# Nanobody substitutions against a Hymenobacter TUDOR domain protein

The target was the hypervirulence associated protein TUDOR domain-containing protein from Hymenobacter.

Target sequence: MSKEPRSSTFSVGQRVEASHSNPKYNQRQGPITEKVGGGVYAVRFAERTRTVAKRTVTDPAETKNFKLGSLQLVAAAQAPDGEPGAAVQGTLFG

Starting nanobody, numbered sequentially along the chain: QVQLQESGGGLVQPGGSLRLSCAASGSISGIILMGWYRQPPGKQREWVATIISSGGTNYADSVKGRFAISRDNAKNTVYLQMNDLKPEDTAVYYCNAVDKRRESWGQGTQVTVSS

This is the structural model for those sequences.
């Protein structure tokens, strides 16, 4: 029994890198948070900084929509250790 | 900031099961989604499973049907139930949370599947 080709779609949770003409969005990575429909996906970008001509530029955290063709799956970056035991503020998802 | 602490890793024989836990603390009301990643020996960290605020779940193809992600909001905890474990599931498993500003990662818990 032959295997059907896998669909060229993304799932919520997969990490992607965006291609975009605006440097604010180009090569920016984050998880897909929503399948908006019609081949469009919402991607959540965490706040990042970059150096441009010896200046620090901050790209704020935001969610932005991209078409399938502007996104590429990526491996997750190495993360720093978290700090356990902090007081809880609020409720999960809530 | 959100802090995450994984637990539940260990040594298990092929075909066995483990349940990983990820306790979230800090400013947790802003969390948009949580998930599990893993880093096998000598490989890059790869996505395993995600749960979003509405309760929706998604899995990597390599674990579908064997792993289940779930949550207990009263305990501020997300779980990864891992069944029918295989040697290729051996990895450090990391919990991840995405909130309005940042991503947060736990320190990881080792899962070793070996006879």
């Amino acid at each position: 029994m032959s295997k059907e080709p896998r669909s060229s779609t993304f799932s919520v949770g997969q990490r992607v890198e965006a291609s975009h003409s605006n440097p604010k969005y180009n090569q920016r990575q984050g998880p897909i948070t929503e399948k908006v429909g019609g081949g469009v996906y919402a991607v959540r970008f965490a706040e990042r900084t970059r150096t441009v001509a010896k200046r620090t530029v901050t790209d704020p955290a935001e969610t932005k929509n991209f078409k399938l063709g502007s996104l590429q799956l990526v491996a997750a970056a190495q993360a720093p250790d978290g700090e356990p035991g902090a007081a809880v503020q609020g409720t999960l998802f809530g | 900031q959100v802090q995450l602490q994984e637990s539940g890793g260990g040594l298990v024989q092929p075909g066995g099961s483990l349940r990983l836990s990820c306790a979230a603390s800090g400013s947790i009301s802003g969390i948009i989604l949580m998930g599990w990643y893993r880093q096998p020996p000598g490989k890059q960290r790869e996505w395993v499973a995600t749960i979003i605020s509405s309760g929706g779940t998604n899995y990597a193809d390599s674990v579908k049907g064997r792993f289940a992600i779930s949550r207990d909001n009263a305990k501020n905890t997300v779980y990864l139930q891992m069944n029918d474990l295989k040697p290729e599931d051996t990895a450090v498993y990391y919990c991840n949370a995405v909130d309005k500003r940042r991503e947060s990662w736990g320190q990881g818990t080792q899962v070793t599947v070996s006879s």

Every structure and binding outcome here was computed, and none was measured.

## CDR3 and position 58 of CDR2

R102Y, in CDR3, was predicted to enhance affinity, and this mutant became the reference. The arginine had only grazed target A46, and the tyrosine made similarly faint contact with A46 and E47. Elsewhere, binder M34 picked up packing against target F93. Such marginal contacts at the substituted position did not explain the gain.

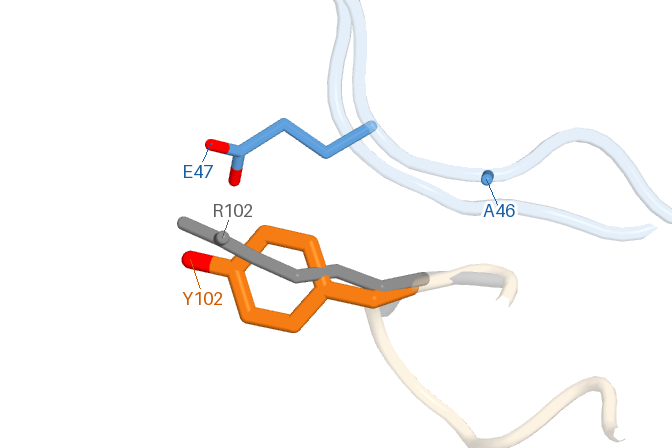
R102Y beside target A46 and E47, with the old side chain in gray, the new one in orange and target residues in blue. Dashes in these pictures mark polar contacts in a single prediction; only those that persist from model to model count as bonds in the text.

In the N58Y+K100Q mutant, modelled recognition of the target improved over the reference, and both substitutions were kept. In CDR2, Y58 packed on target V12 as the asparagine had, presumably offering it a broader surface. In CDR3, Q100 retained the backbone hydrogen bond to target R44 while removing a positive charge near that arginine. Either could have helped, even though binder I28 lost contacts with target V88 and Q89, and binder R45 lost a hydrogen bond to target A77.

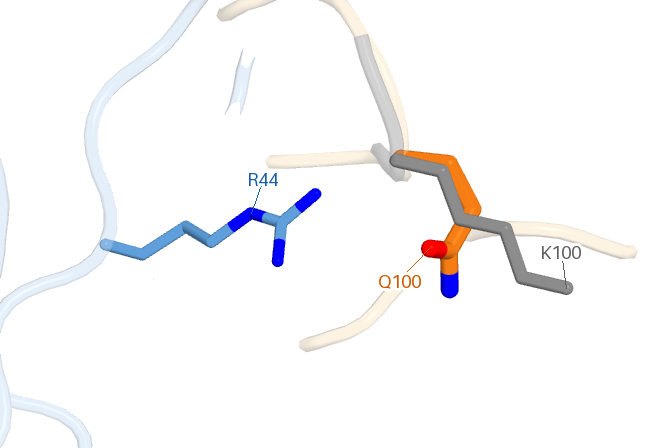
K100Q shown with target R44.

The V98H form was predicted to grip the target more tightly and became the new reference. The CDR3 valine had packed on target P31 alone, whereas the histidine reached R44 as well. A flat imidazole can lie against both a proline ring and an arginine side chain, which may have been its advantage.

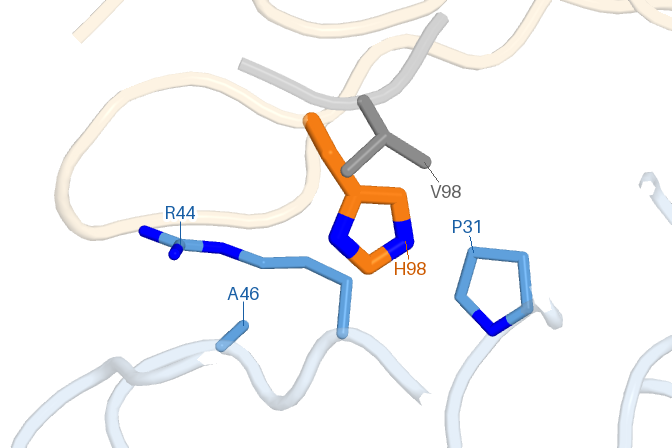
V98H among target P31, R44 and A46.

H98I was expected to come out behind the reference, so the histidine stayed. Isoleucine still packed on both P31 and R44 of the target, so merely reaching the two residues was apparently not enough. With valine and isoleucine both inferior to histidine, the site seemed to prefer a planar or more polar side chain to a branched aliphatic one.

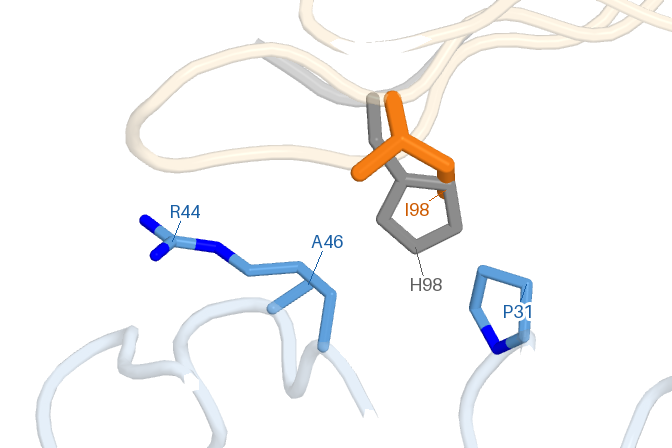
H98I among target P31, R44 and A46.

Y58I diminished predicted affinity sharply and was discarded. The tyrosine had packed on target V12, but the shorter isoleucine hardly reached it. In the framework, Y37 lost its packing on target A76 and W47 its hydrogen bond to the G13 backbone. New contacts from binder I31 to target L92 and from H98 to target A46 did not compensate. Hydrophobicity alone was evidently no replacement for the tyrosine.

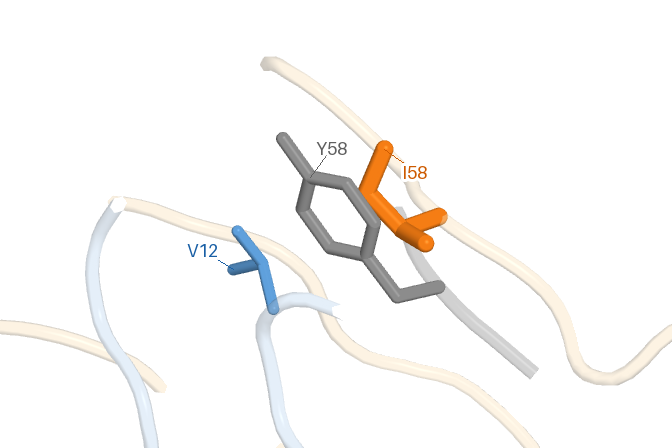
Y58I shown with target V12.

## The target's C-terminal tail and the neighbouring surfaces

In the G26Y+I51P mutant, computed recognition was about equal to that of the reference, which was retained. G26 in CDR1 had made a backbone-to-backbone hydrogen bond with target Q89, and I51 in CDR2 had packed on target F93. The pose shifted, and neither new residue held a steady contact. The altered arrangement may have made up for those losses.

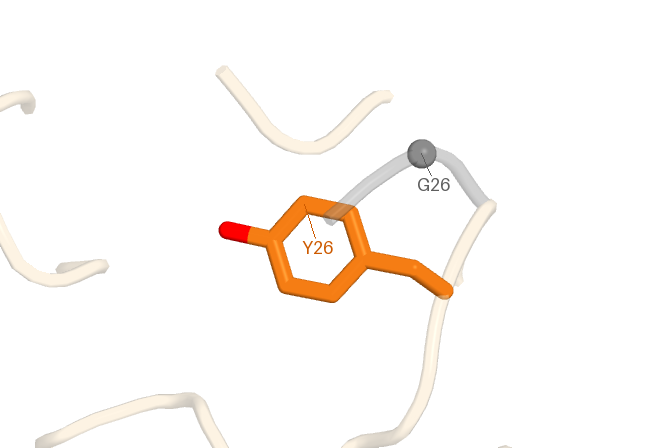
G26Y, with the old binder laid onto the new pose and no target residue close enough to draw.

The I28K form was predicted to hold the target about as tightly as the reference and was not adopted. In the reference, this CDR1 isoleucine packed on target V88, G90, T91 and L92 and shared a backbone hydrogen bond with Q89. Lysine, poorly suited to that largely nonpolar stretch, kept no steady contact, and the pose moved. That so much contact could go at no clear cost suggested that this hold on the tail was replaceable.

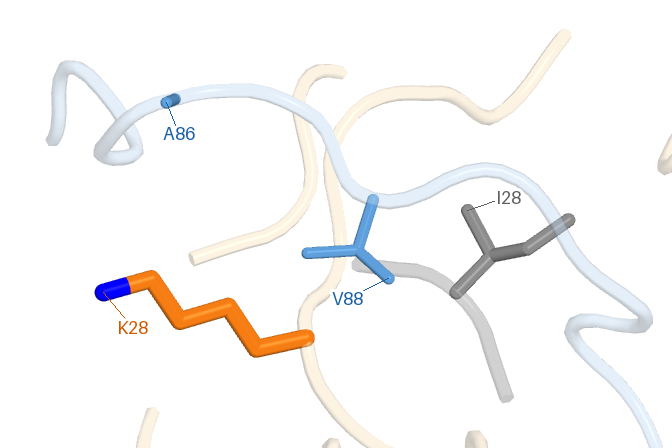
I28K near target A86 and V88, with the old binder laid onto the new pose.

S53G+D99R was expected to fall far behind the reference and was dropped. S53 in CDR2 had packed on target F93, and D99 in CDR3 had lain at the edge of contact with target R44. The pose shifted and neither replacement touched the target consistently. Reversing a charge near R44 could have been repulsive, but this mutant alone could not separate the two substitutions.

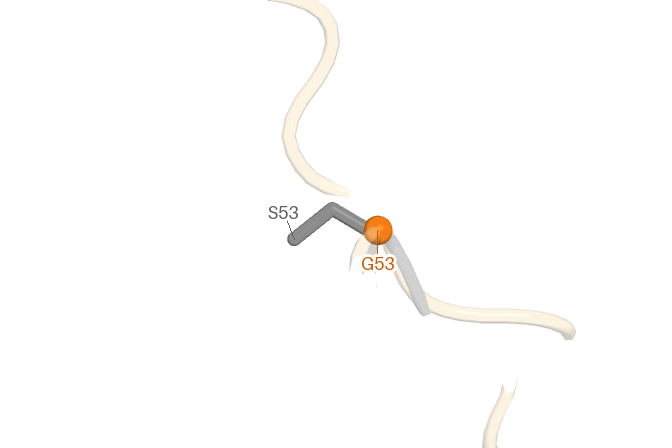
S53G, with the old binder laid onto the new pose and no target residue close enough to draw.

T50V seemed in the model to leave affinity intact, and the threonine stayed. Valine has nearly the same shape and packed on target G13 just as threonine had, so the hydroxyl at this CDR2 position appeared dispensable. Binder Y37 gained a hydrogen bond to target R15 and W47 gained packing on target V12, without any clear benefit.

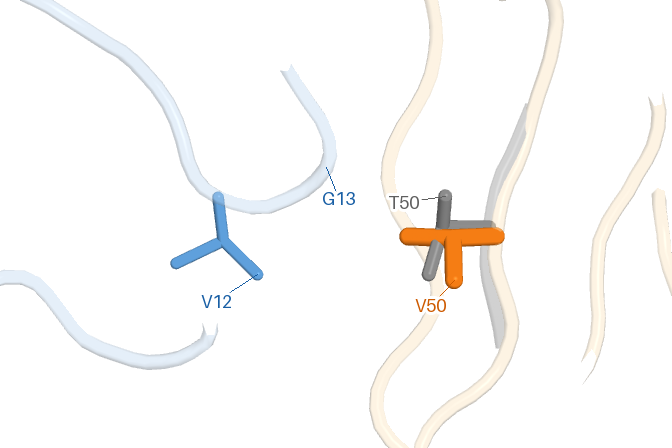
T50V beside target V12 and G13.

With S53G alone, predicted recognition matched that of the reference, which remained unchanged. Removing the serine side chain reduced the packing on target F93 to a glancing touch, so that contact probably contributed little. This also pointed to D99R, alone or in combination with the glycine, as the source of the earlier double mutant's large loss.

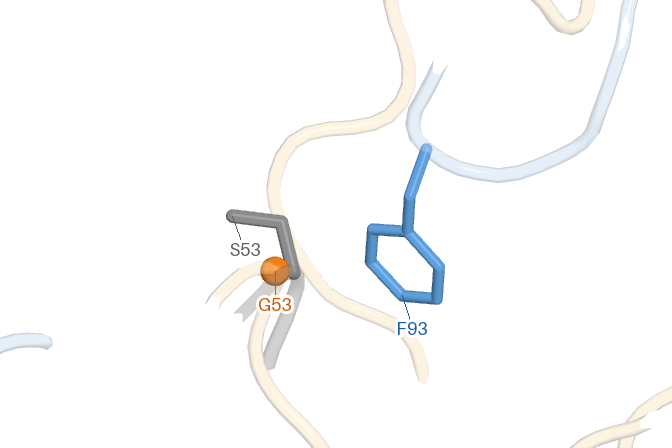
S53G shown with target F93.

The M34Y+H98F form was computed to grip about as tightly as the reference and was not carried forward. M34 in CDR1 had packed on target L92 and F93, whereas the bulkier tyrosine had no steady contact in a shifted pose. F98 kept the packing on target P31 and R44 and added A46, while binder W105 lost target A76. The result was compatible with a ring suiting position 98, though a gain at one site could have masked a loss at the other.

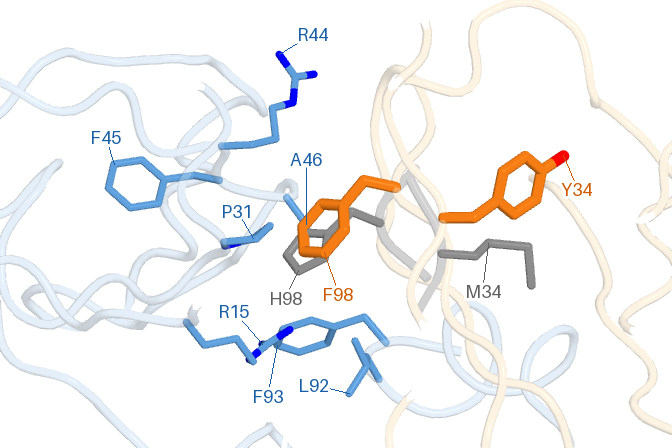
M34Y+H98F with target R15, P31, R44, F45, A46, L92 and F93.

G26L+S29Q was expected to come out level with the reference and was set aside. G26 had bonded to the backbone of target Q89, and S29 had brushed the tail at Q89, G90, T91, F93 and G94. The pose shifted, leaving both larger CDR1 side chains without steady partners. Once again, the predictions tolerated the loss of contacts between this loop and the tail.

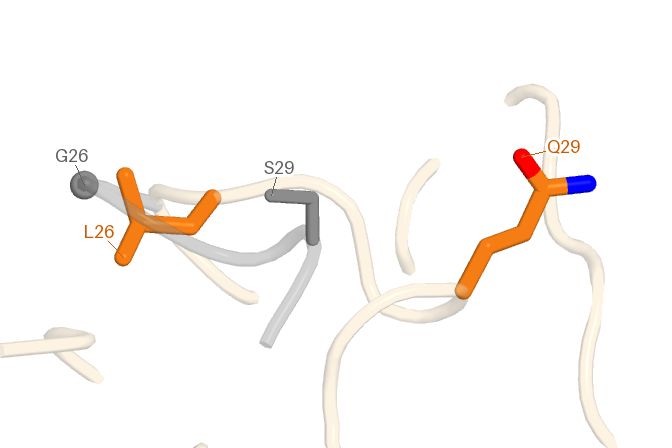
G26L+S29Q, with the old binder laid onto the new pose and no target residue close enough to draw.

## The charged residues E47 and R44 of the target

R101K left predicted affinity essentially intact, and the arginine was retained. Lysine preserved both interactions of this CDR3 position with target E47, the salt bridge and the backbone-to-backbone hydrogen bond. Either long, positive side chain apparently served, although the mutant did not test whether the charge itself was required.

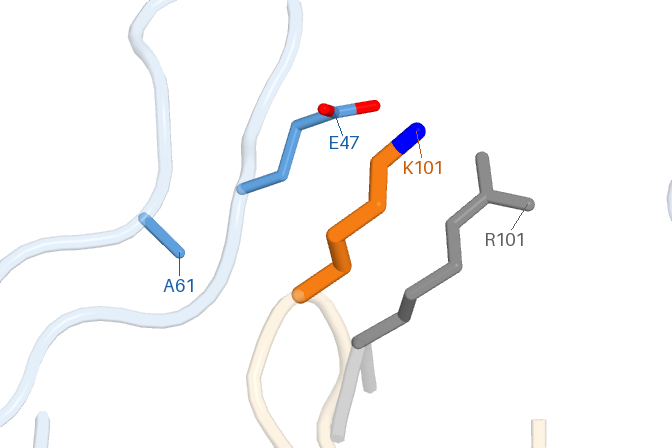
R101K shown with target E47 and A61.

In the I32D mutant, modelled recognition was far poorer than in the reference, and the isoleucine stayed. I32 in CDR1 had packed on target R44. The aspartate formed a salt bridge with it instead, but binder Q100 lost its backbone hydrogen bond to the same arginine. Added packing by binder Q3, I31 and W47 on target E83, L92 and S11, respectively, did not rescue it. The ion pair probably failed to repay the lost nonpolar contact and the cost of stripping water from a carboxylate.

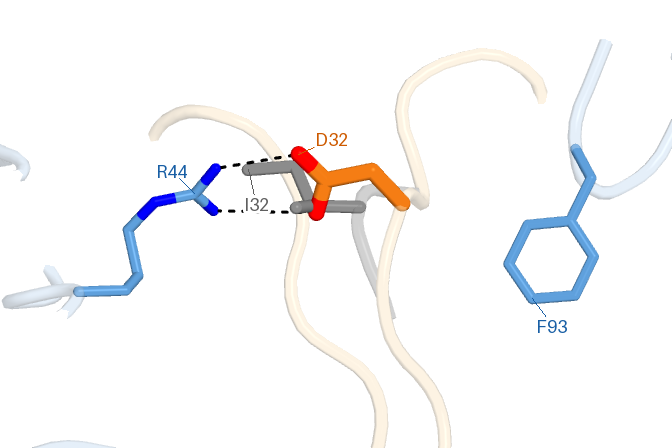
I32D shown with target R44 and F93.

## CDR2 at target F93 and V12

The S53M form was predicted to grip just about as tightly as the reference and was not kept. Methionine might have offered target F93 more nonpolar surface than serine did, yet it made no steady contact at all. As with glycine, giving up the serine's packing cost nothing evident.

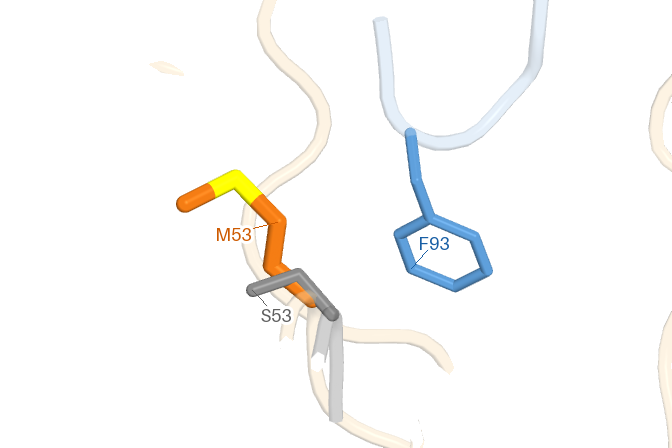
S53M shown with target F93.

S53R was expected to finish level with the reference, so the serine remained. Arginine packed on target F93 and added a hydrogen bond to its backbone, but the extra bond brought no clear gain. With glycine, methionine and arginine all performing like serine, position 53 looked permissive.

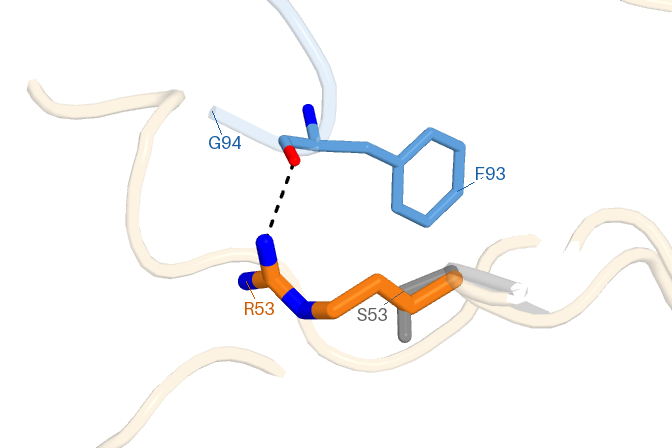
S53R beside target F93 and G94.

I32P+Y58H diminished predicted affinity and was not adopted. Proline only grazed target R44, where the isoleucine had packed, while histidine still packed on target V12 in place of the tyrosine. The pose also shifted. A weaker hold on R44, a constrained CDR1 backbone or the smaller ring at position 58 could each have contributed.

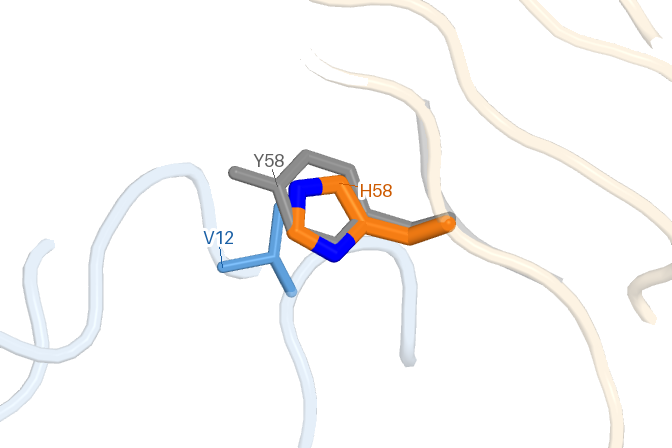
Y58H with target V12, the old binder laid onto the new pose.

In the Y58R mutant, computed recognition was poorer than in the reference, and the tyrosine was kept. Arginine still packed on target V12, so the contacts alone did not account for the decline. A flexible, charged chain probably covered the valine less well than a broad aromatic ring, although it fared better than isoleucine, which had hardly reached it.

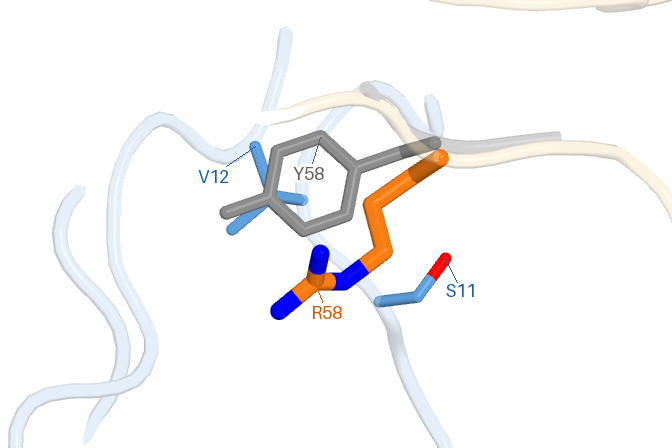
Y58R beside target S11 and V12.

## The interface as a whole

The best design carried N58Y+V98H+K100Q+R102Y. It was predicted to bind far better than the starting nanobody, and its interface was modelled with confidence.

Final sequence: QVQLQESGGGLVQPGGSLRLSCAASGSISGIILMGWYRQPPGKQREWVATIISSGGTYYADSVKGRFAISRDNAKNTVYLQMNDLKPEDTAVYYCNAHDQRYESWGQGTQVTVSS

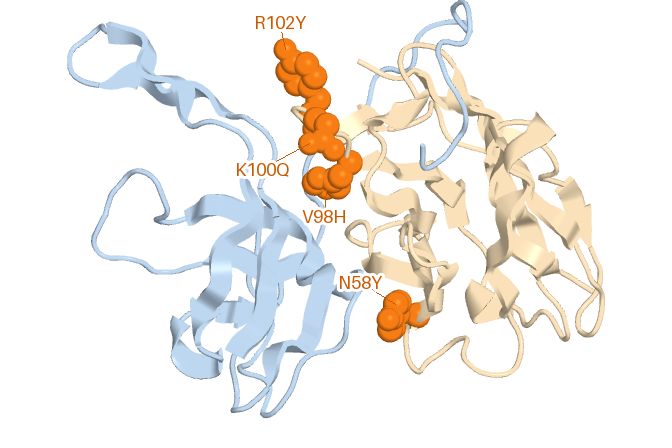
The final complex, with the target in pale blue, the binder in pale orange and side chains that differ from the start as orange spheres.

The predictions favored careful packing around target P31 and R44. Histidine at binder position 98 did better than valine or isoleucine, and nonpolar I32 did far better than an aspartate, despite the salt bridge that aspartate made. The backbone of Q100 also bonded to R44, and placing arginine at position 99 was suspect. Nearby, target E47 accepted either arginine or lysine at 101, and binder E103 paired with target R15. Tyrosine was preferred to arginine at 102, for reasons the contacts left unclear.

At target V12, the predictions favored tyrosine at position 58 over arginine and especially over isoleucine. Binder W47 and T50 lay against the adjacent G13, with valine equally acceptable at 50, while framework Y37, R45 and W105 packed on target A76. The target's tail made many contacts, notably with binder I28 and M34, but substitutions facing it were mostly neutral, often with a change of pose. Overall, the models favored keeping the rings at 58 and 98 and the nonpolar side chain at 32, and avoiding branched aliphatic replacements for those rings or new charges beside R44.